# Designing a minibinder for a bacterial DUF4258 protein

The target is a bacterial DUF4258 domain-containing protein, possibly one domain of a longer chain: MIKPDENLVPDWDEDNISHIAKHGLTPEQVEEVYYSEGPFPILAVKEKKKYIKSAEYRYRLWGTHASGTCIEVIVASYPHYGVWRCVTAFPMSNTTQKAYFKRVRK

The starting binder is an 88-residue miniprotein: MARIRLGGYDFVVYRFRNLDDGREHSVLVPATSFLGERIARRLAARLFGNPDPNLEPIPAEIPPEDDPAYDQPRRFAAAAEERRRRRR

This is the structural model for those sequences.
Amino acid sequence: MIKPDENLVPDWDEDNISHIAKHGLTPEQVEEVYYSEGPFPILAVKEKKKYIKSAEYRYRLWGTHASGTCIEVIVASYPHYGVWRCVTAFPMSNTTQKAYFKRVRK
Amino acid sequence: MARIRLGGYDFVVYRFRNLDDGREHSVLVPATSFLGERIARRLAARLFGNPDPNLEPIPAEIPPEDDPAYDQPRRFAAAAEERRRRRR
Repeated sequence: MIKPDENLVPDWDEDNISHIAKHGLTPEQVEEVYYSEGPFPILAVKEKKKYIKSAEYRYRLWGTHASGTCIEVIVASYPHYGVWRCVTAFPMSNTTQKAYFKRVRK
Repeated sequence: MARIRLGGYDFVVYRFRNLDDGREHSVLVPATSFLGERIARRLAARLFGNPDPNLEPIPAEIPPEDDPAYDQPRRFAAAAEERRRRRR
């Protein structure tokens, strides 16, 4: 199981906080998935490169919040600066949930 | 709760004692972080060279200027400043 780089700190601002609020999510929920210590597996899924300045790479992070909500986080990782940035986050689609559970059950 | 301002950004200072060997380290976490202590423990684990150290939180003081606790905050401030510059 691949985990997010836990040595990175989150870079939150008004823009990304307000963006995920549109999907009913809070920074705390996203951080709980990113830094998960719980029984629910987390999975970093490689994503096609996107046009984002200063990002070294980005990926999809799948995880289950302790409340049972499955979420997908789009992470922009900047290891050179020691930070990660939540580009967006949203509850998983049914198709994504099926792929997630198929992968983590192995 | 000890706080320090670096480059226009606020950081919360955490300090831990490793109960296995008595070593102590400080880490700084951006004040905007929501799981501050959990993040601090992961940063501290890196400094102790142990992914699961037995840590006791202890009262934090402002670390001396050459403390490795400042390495990450300096990089954070640079990244955040670059992002602000691009918005102007």

The site is rich in acidic side chains. A target loop presents Glu6, Asp11 and Asp13 alongside nonpolar Val9 and Pro10. Nearby are a helical stretch bearing Glu28, Glu31, Glu32 and Tyr35, and a patch around Tyr81, Val83 and Arg85. The binder meets this surface mainly with its two helices and the loop leading into the first.

Every structure and effect on binding here is a computed prediction, with nothing measured. Each candidate is compared with the reference, the best design so far, which at first is the starting binder.

1. Is R38Y/R42W/R83Y worth synthesizing for tighter binding? No, it is predicted to bind far worse. In the reference, binder Arg42 forms salt bridges with target Glu6 and Glu37, binder Arg83 pairs with Asp11 and Asp13, and Arg38 only grazes the target. The candidate has no reliable pose. Trading positive charges for bulky aromatics plausibly suits this acidic surface poorly, but the mutations cannot be judged separately.

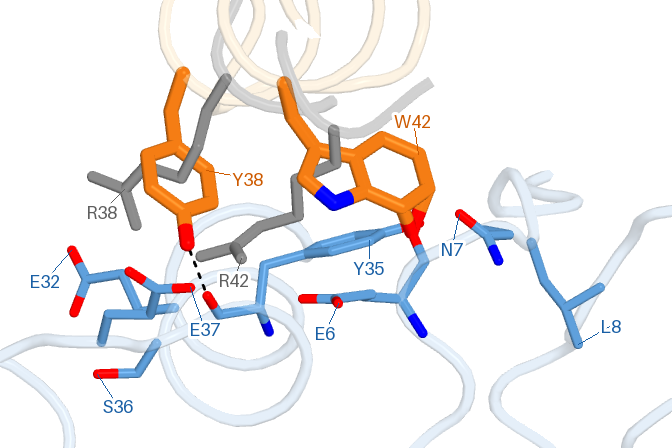
R42W and R38Y near target Glu6, Tyr35 and Glu37, with old side chains in gray, new ones in orange and target residues in blue. These views use one predicted model apiece and draw its polar contacts as dashes; the text goes by what most predictions agree on, which may be fewer bonds.

2. Is the effect of L35I on affinity positive, negative or null? Negative, by prediction. Leu35, in the binder's loop, lies against target Glu31 and Glu32 and hydrogen-bonds to Glu31 through its backbone. With isoleucine, the complex becomes uncertain. Branching right next to the backbone may fit this loop badly.

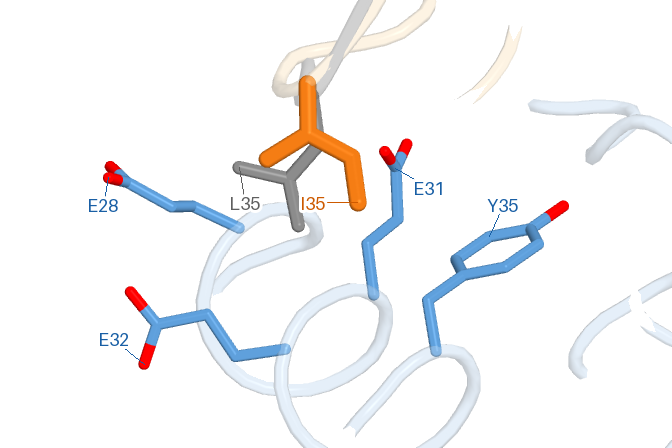
L35I beside target Glu31, Glu32 and Tyr35.

3. What would you anticipate from R75K? Essentially no change in predicted binding. Arg75, on the binder's second helix, rests against target Tyr81, and lysine does likewise. Either long, positive side chain seems able to cover the ring, so the reference stands.

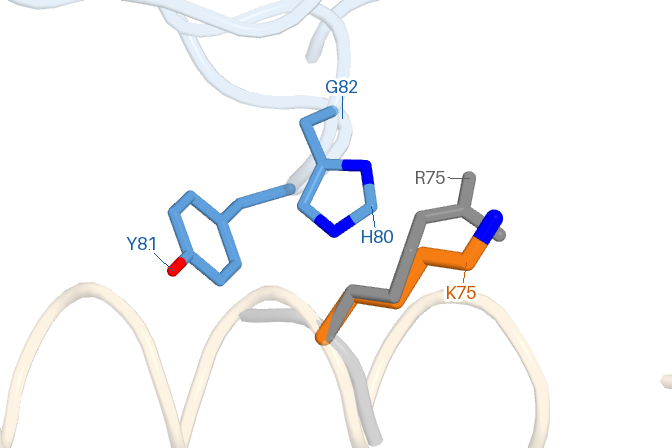
R75K beside target His80, Tyr81 and Gly82.

4. Is L28P/N50G/R75Y tolerated without loss of affinity? No, the model predicts a loss. Binder Leu28 and Asn50 have no lasting contact with the target, while Arg75 touches Tyr81. The candidate cannot be placed with confidence. Proline could disturb the binder's third strand, where Leu28 sits, so the tyrosine is not necessarily to blame.

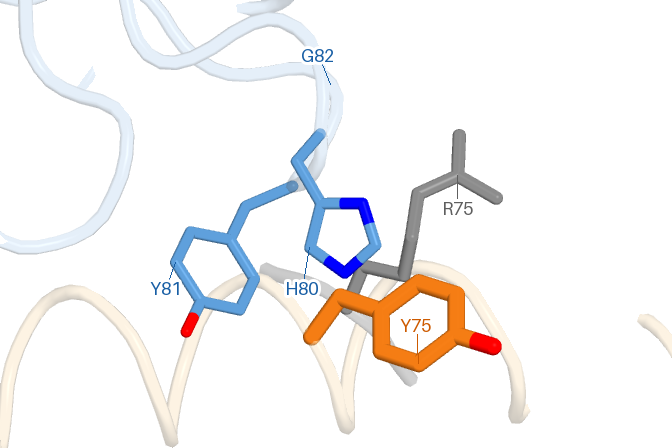
R75Y near target His80, Tyr81 and Gly82.

5. Up, down or flat: where does L35A/Q72N/A79R send binding? Sharply down, in the model. In the reference, binder Leu35 covers target Glu31 and Glu32. On the second helix, Gln72 touches Val9 and hydrogen-bonds to the Gly82 backbone, and Ala79 meets Tyr81. Shortening the first two while enlarging the third leaves no trustworthy pose, and no way to apportion the loss.

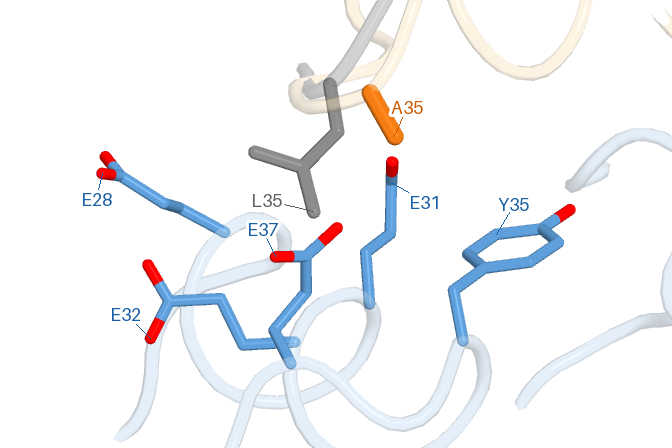
L35A near target Glu31, Glu32 and Tyr35.

6. Does T32I/R75I/R87I merit making? No, predicted binding is much weaker. Binder Thr32 only brushes target Trp12, but Arg75 lies on Tyr81 and Arg87 forms salt bridges with Asp13 and Asp15. Isoleucine cannot replace those charge pairs. That may contribute, though the mutations come together and the new pose is too uncertain to read.

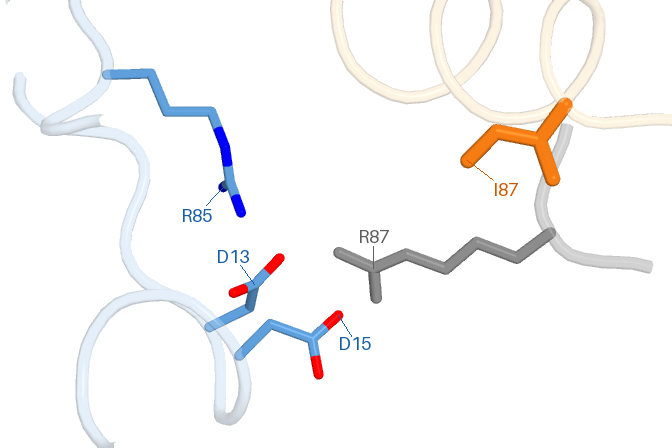
R87I overlaid on the reference's pose, with target Asp13, Asp15 and Arg85.

7. Is F76S positive, negative or null for affinity? Strongly negative, according to the prediction. Phe76, on the binder's second helix, presses against target Asp11 and Val83. With serine there, no dependable pose emerges. This mutation acts alone, which suggests that the ring supplies important packing that a small polar side chain cannot.

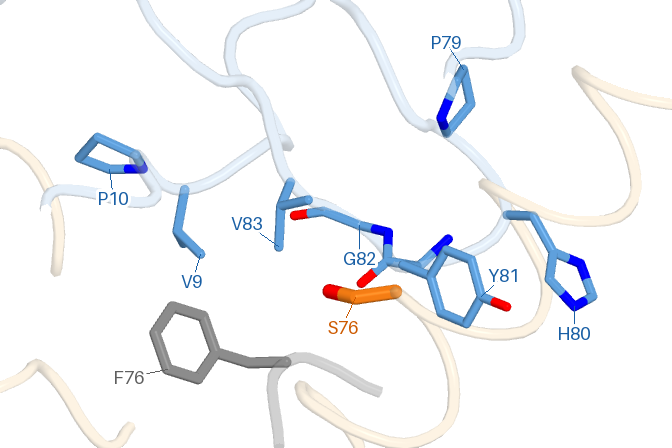
F76S overlaid on the reference's pose, with target Val9, Pro10, Tyr81 and Val83.

8. If you tried L35N, what would you expect? A decline in modelled binding. Binder Asn35 keeps the backbone bond to target Glu31, adds another hydrogen bond to it and touches Tyr35. Binder Ser33 also bonds to Glu31. However, leucine's packing against Glu31 and Glu32 is gone, and the new polar contacts apparently do not make up for it.

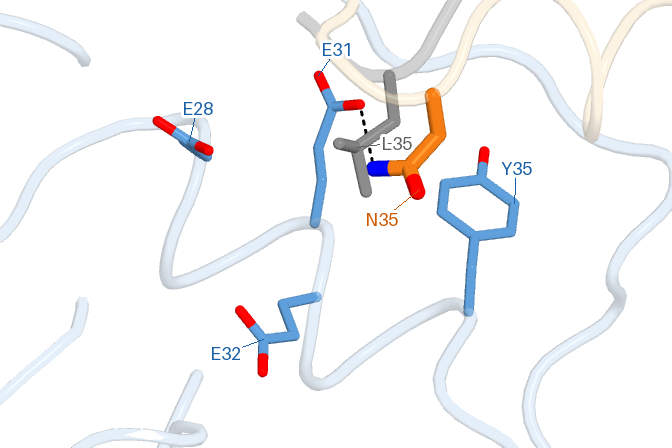
L35N among target Glu31, Glu32 and Tyr35.

9. Can the binder take T32Y/F34W/Q72Y without losing affinity? No, a large loss is predicted. Binder Phe34 nestles against target Pro27, Glu28 and Glu31, Thr32 skims Trp12, and Gln72 meets Val9 and Gly82. All grow bulkier, and the model no longer settles on a convincing complex. Crowding is a reasonable guess, though its source is unknown.

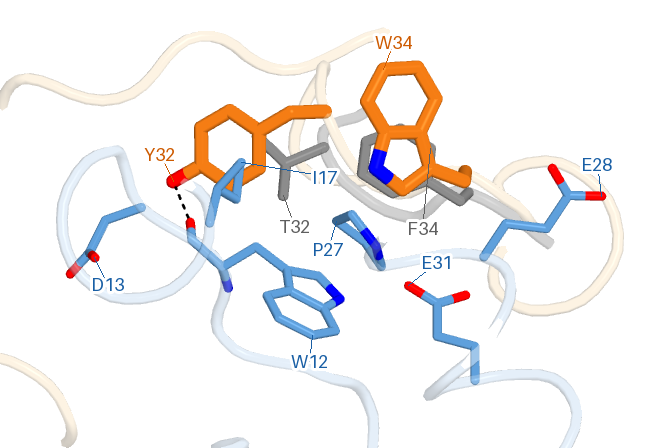
F34W and T32Y near target Trp12, Pro27, Glu28 and Glu31.

10. Does L35M move binding up or down, or leave it flat? Flat, as computed. Methionine preserves both the backbone bond and the packing with target Glu31. Contact with Glu32 drops away, as does binder Arg42's salt bridge to Glu37. This flexible, nonpolar side chain seems an adequate substitute, but Leu35 stays.

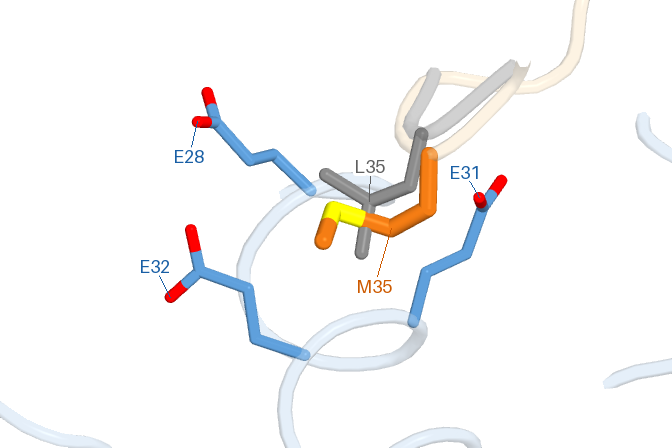
L35M beside target Glu28, Glu31 and Glu32.

11. Is Q72G worth synthesizing? No, it is expected to bind worse. Glycine gives up binder Gln72's contact with target Val9 and its bond to the Gly82 backbone, and hardly reaches Tyr81. Binder Arg75 gains a bond to the His80 backbone, but Arg83 loses its salt bridge to Asp13. Lost packing and a floppier helix could both play a part.

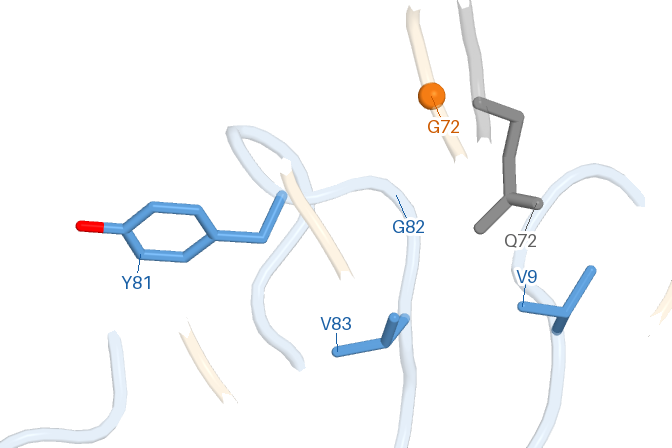
Q72G near target Val9, Tyr81 and Gly82.

12. What is the effect of L35R on affinity? Null, in the prediction. Arginine retains leucine's backbone bond and packing with target Glu31 and adds salt bridges to Glu32 and Glu37. Binder Arg38 also pairs with Glu37, and Ser33 bonds to Glu31, but Arg42 lets go of Glu37. The charge pairs may be partly changing hands, and the reference stays.

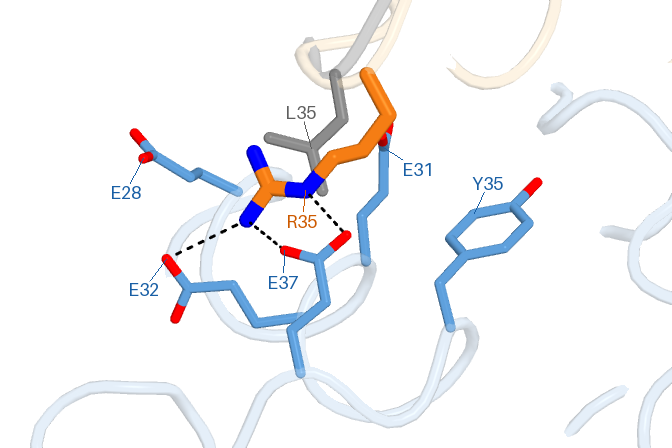
L35R among target Glu31, Glu32 and Glu37.

13. What outcome would you anticipate for L35K? Weaker predicted binding. Lysine keeps the contacts with target Glu31 and pairs with Glu37, and binder Ser33 again bonds to Glu31. Unlike leucine or arginine, it misses Glu32, while the binder's Arg42 and Arg83 lose salt bridges to Glu37 and Asp13 respectively. Methionine misses Glu32 at no cost, so that alone cannot explain the decline.

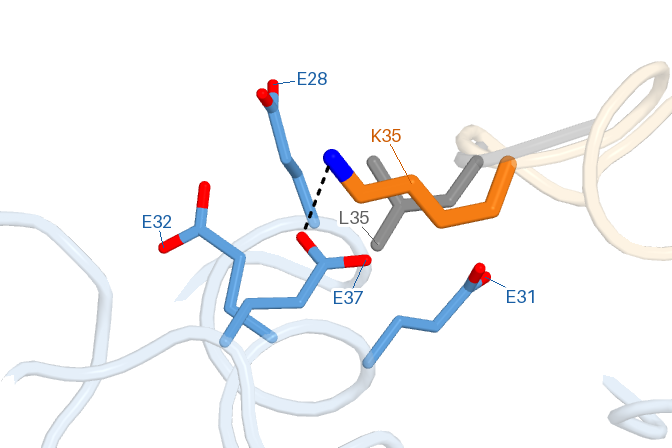
L35K among target Glu31, Glu32 and Glu37.

14. Is A80R tolerated? Yes, and predicted affinity even improves. Ala80, on the binder's second helix, has no steady partner. Arginine reaches target Asp11, lying against it and forming a salt bridge, and hydrogen-bonds to the Trp12 backbone. These gains seem to outweigh the loss of binder Phe76's contact with Val83 and Arg87's pairing with Asp15. This candidate becomes the reference.

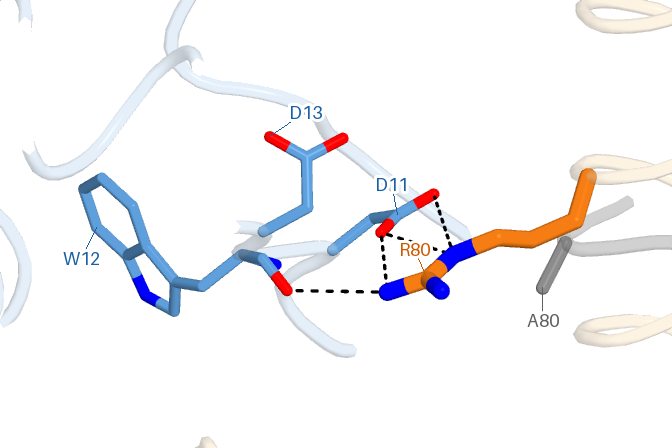
A80R beside target Asp11, Trp12 and Asp13.

15. Up, down or flat for A78V? Down, the model says. Alanine and valine both touch target Tyr81 from the binder's second helix. Binder Gln72 and Phe76 even regain contacts with Gly82 and Val83, so the contacts do not explain the result. Valine's poor fit in helices is one possibility.

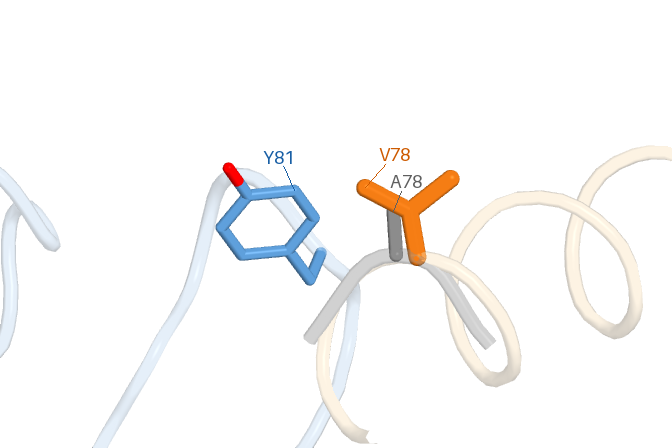
A78V beside target Tyr81.

16. Is A79F worth making for tighter binding? Yes, the prediction is an improvement. Binder Ala79 touches only target Tyr81 and Val83. Phenylalanine keeps both and extends to Asp11, Tyr78 and Arg85, apparently filling space that alanine leaves open. Although binder Arg80 loses its bond to Trp12, this is the new reference, carrying A79F/A80R.

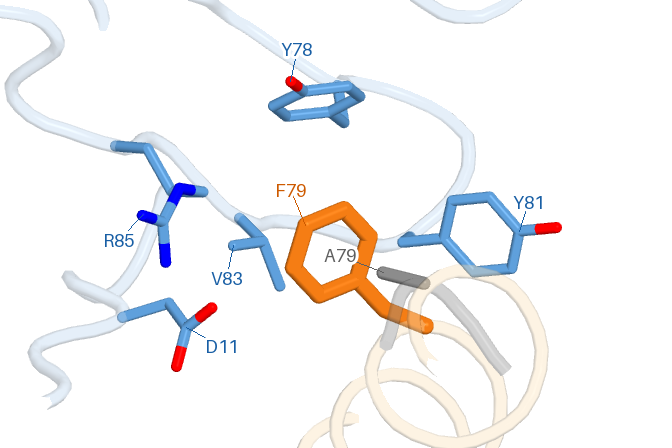
A79F among target Asp11, Tyr78, Tyr81, Val83 and Arg85.

17. Is R42T/Q72T/A78R positive, negative or null? Positive for predicted affinity. On the binder's first helix, Thr42 gives up arginine's salt bridges to target Glu6 and Glu37 and its contacts with Tyr35, settling against Glu6 and Asn7. Binder Arg38 picks up a salt bridge to Glu6, perhaps compensating. Thr72 still touches Val9 but drops glutamine's bonds to the Tyr81 and Gly82 backbone, and Arg78 lies on Tyr81 as alanine does. The contacts do not clearly explain the gain, and no single mutation can be credited. All three enter the reference.

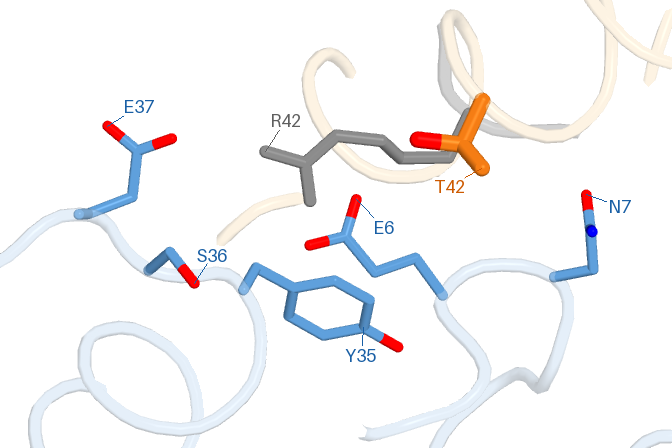
R42T near target Glu6, Asn7, Tyr35 and Glu37.

18. What would you expect from R86W? About the same computed binding. Arg86, late in the binder's second helix, touches target Ser54. Tryptophan extends that contact to Lys53 and Tyr78, and binder Glu82 now meets Tyr81. Extra surface here seems to bring little, so Arg86 stays.

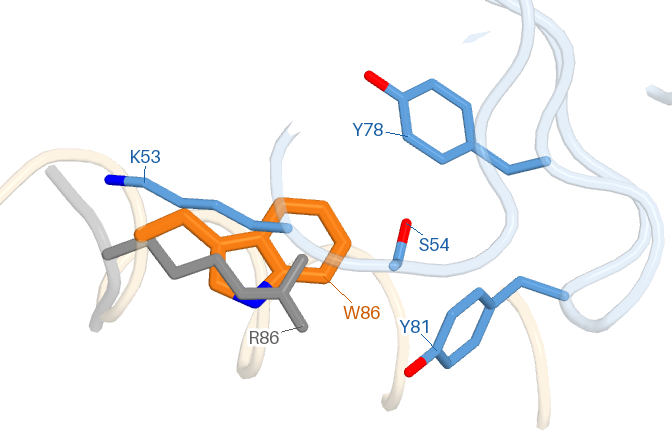
R86W near target Lys53, Ser54, Tyr78 and Tyr81.

19. Is I39H tolerated without loss of affinity? No, predicted affinity falls steeply. Ile39, on the binder's first helix, sits against target Pro10 and Tyr35. Histidine touches the same pair, but binder Phe34 and Leu35 lose packing on Glu31 and Glu32 respectively, and Arg75 loses its bond to the Pro79 backbone. A flat, polar ring probably fits this nonpolar spot poorly and unsettles its neighbours.

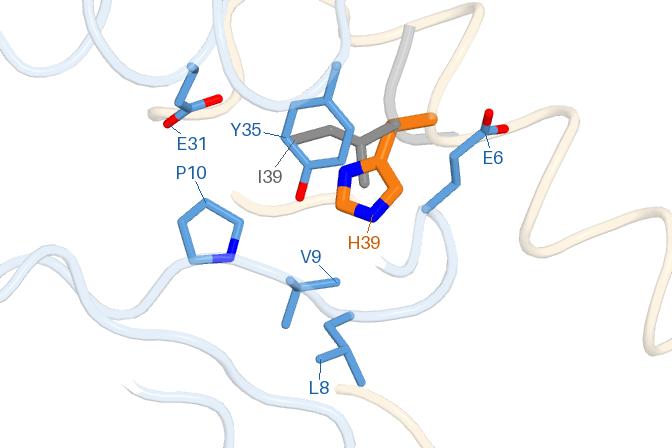
I39H near target Pro10, Glu31 and Tyr35.

The best design is candidate 17, which carries R42T/Q72T/A78R/A79F/A80R. It has a confidently modelled interface and is predicted to bind far better than the starting binder: MARIRLGGYDFVVYRFRNLDDGREHSVLVPATSFLGERIARTLAARLFGNPDPNLEPIPAEIPPEDDPAYDTPRRFARFREERRRRRR

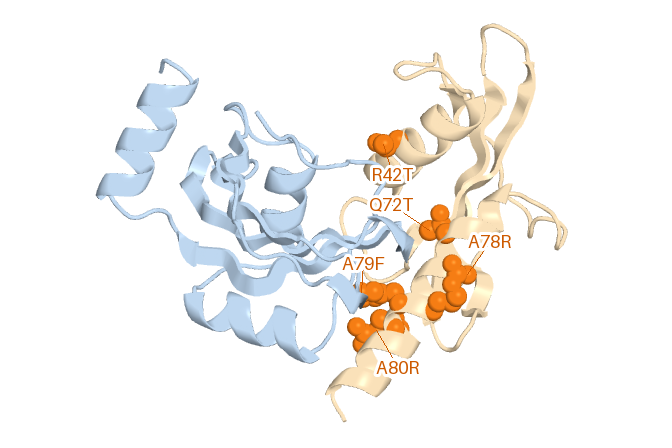
The final complex, with the target in pale blue, the binder in pale orange and side chains that differ from the start as orange spheres.

So what does this target want? The predictions favor nonpolar packing combined with well-placed positive charge. On the binder's second helix, that means Phe76 against target Val9 and Asp11, Phe79 in the patch around Tyr81 and Val83, and Arg80 reaching Asp11 and Asp13. Position 75 accepts arginine or lysine over Tyr81. Thr42, Thr72 and Arg78 are favored as a set, with their separate contributions unknown.

At the first helix and its preceding loop, the predictions favor nonpolar Ile39 against target Pro10 and Tyr35, and leucine, methionine or arginine at position 35, whose backbone bonds to Glu31. Binder Phe34 and Arg38 also carry contacts in the final model, though neither is tested alone.

The predictions argue against serine at 76, histidine at 39, glycine at 72, valine at 78, and isoleucine, asparagine or lysine at 35. Swapping several interface arginines for bulky uncharged residues at once also fares badly. Added contacts alone do not guarantee better predicted binding, as Arg35 and Trp86 show.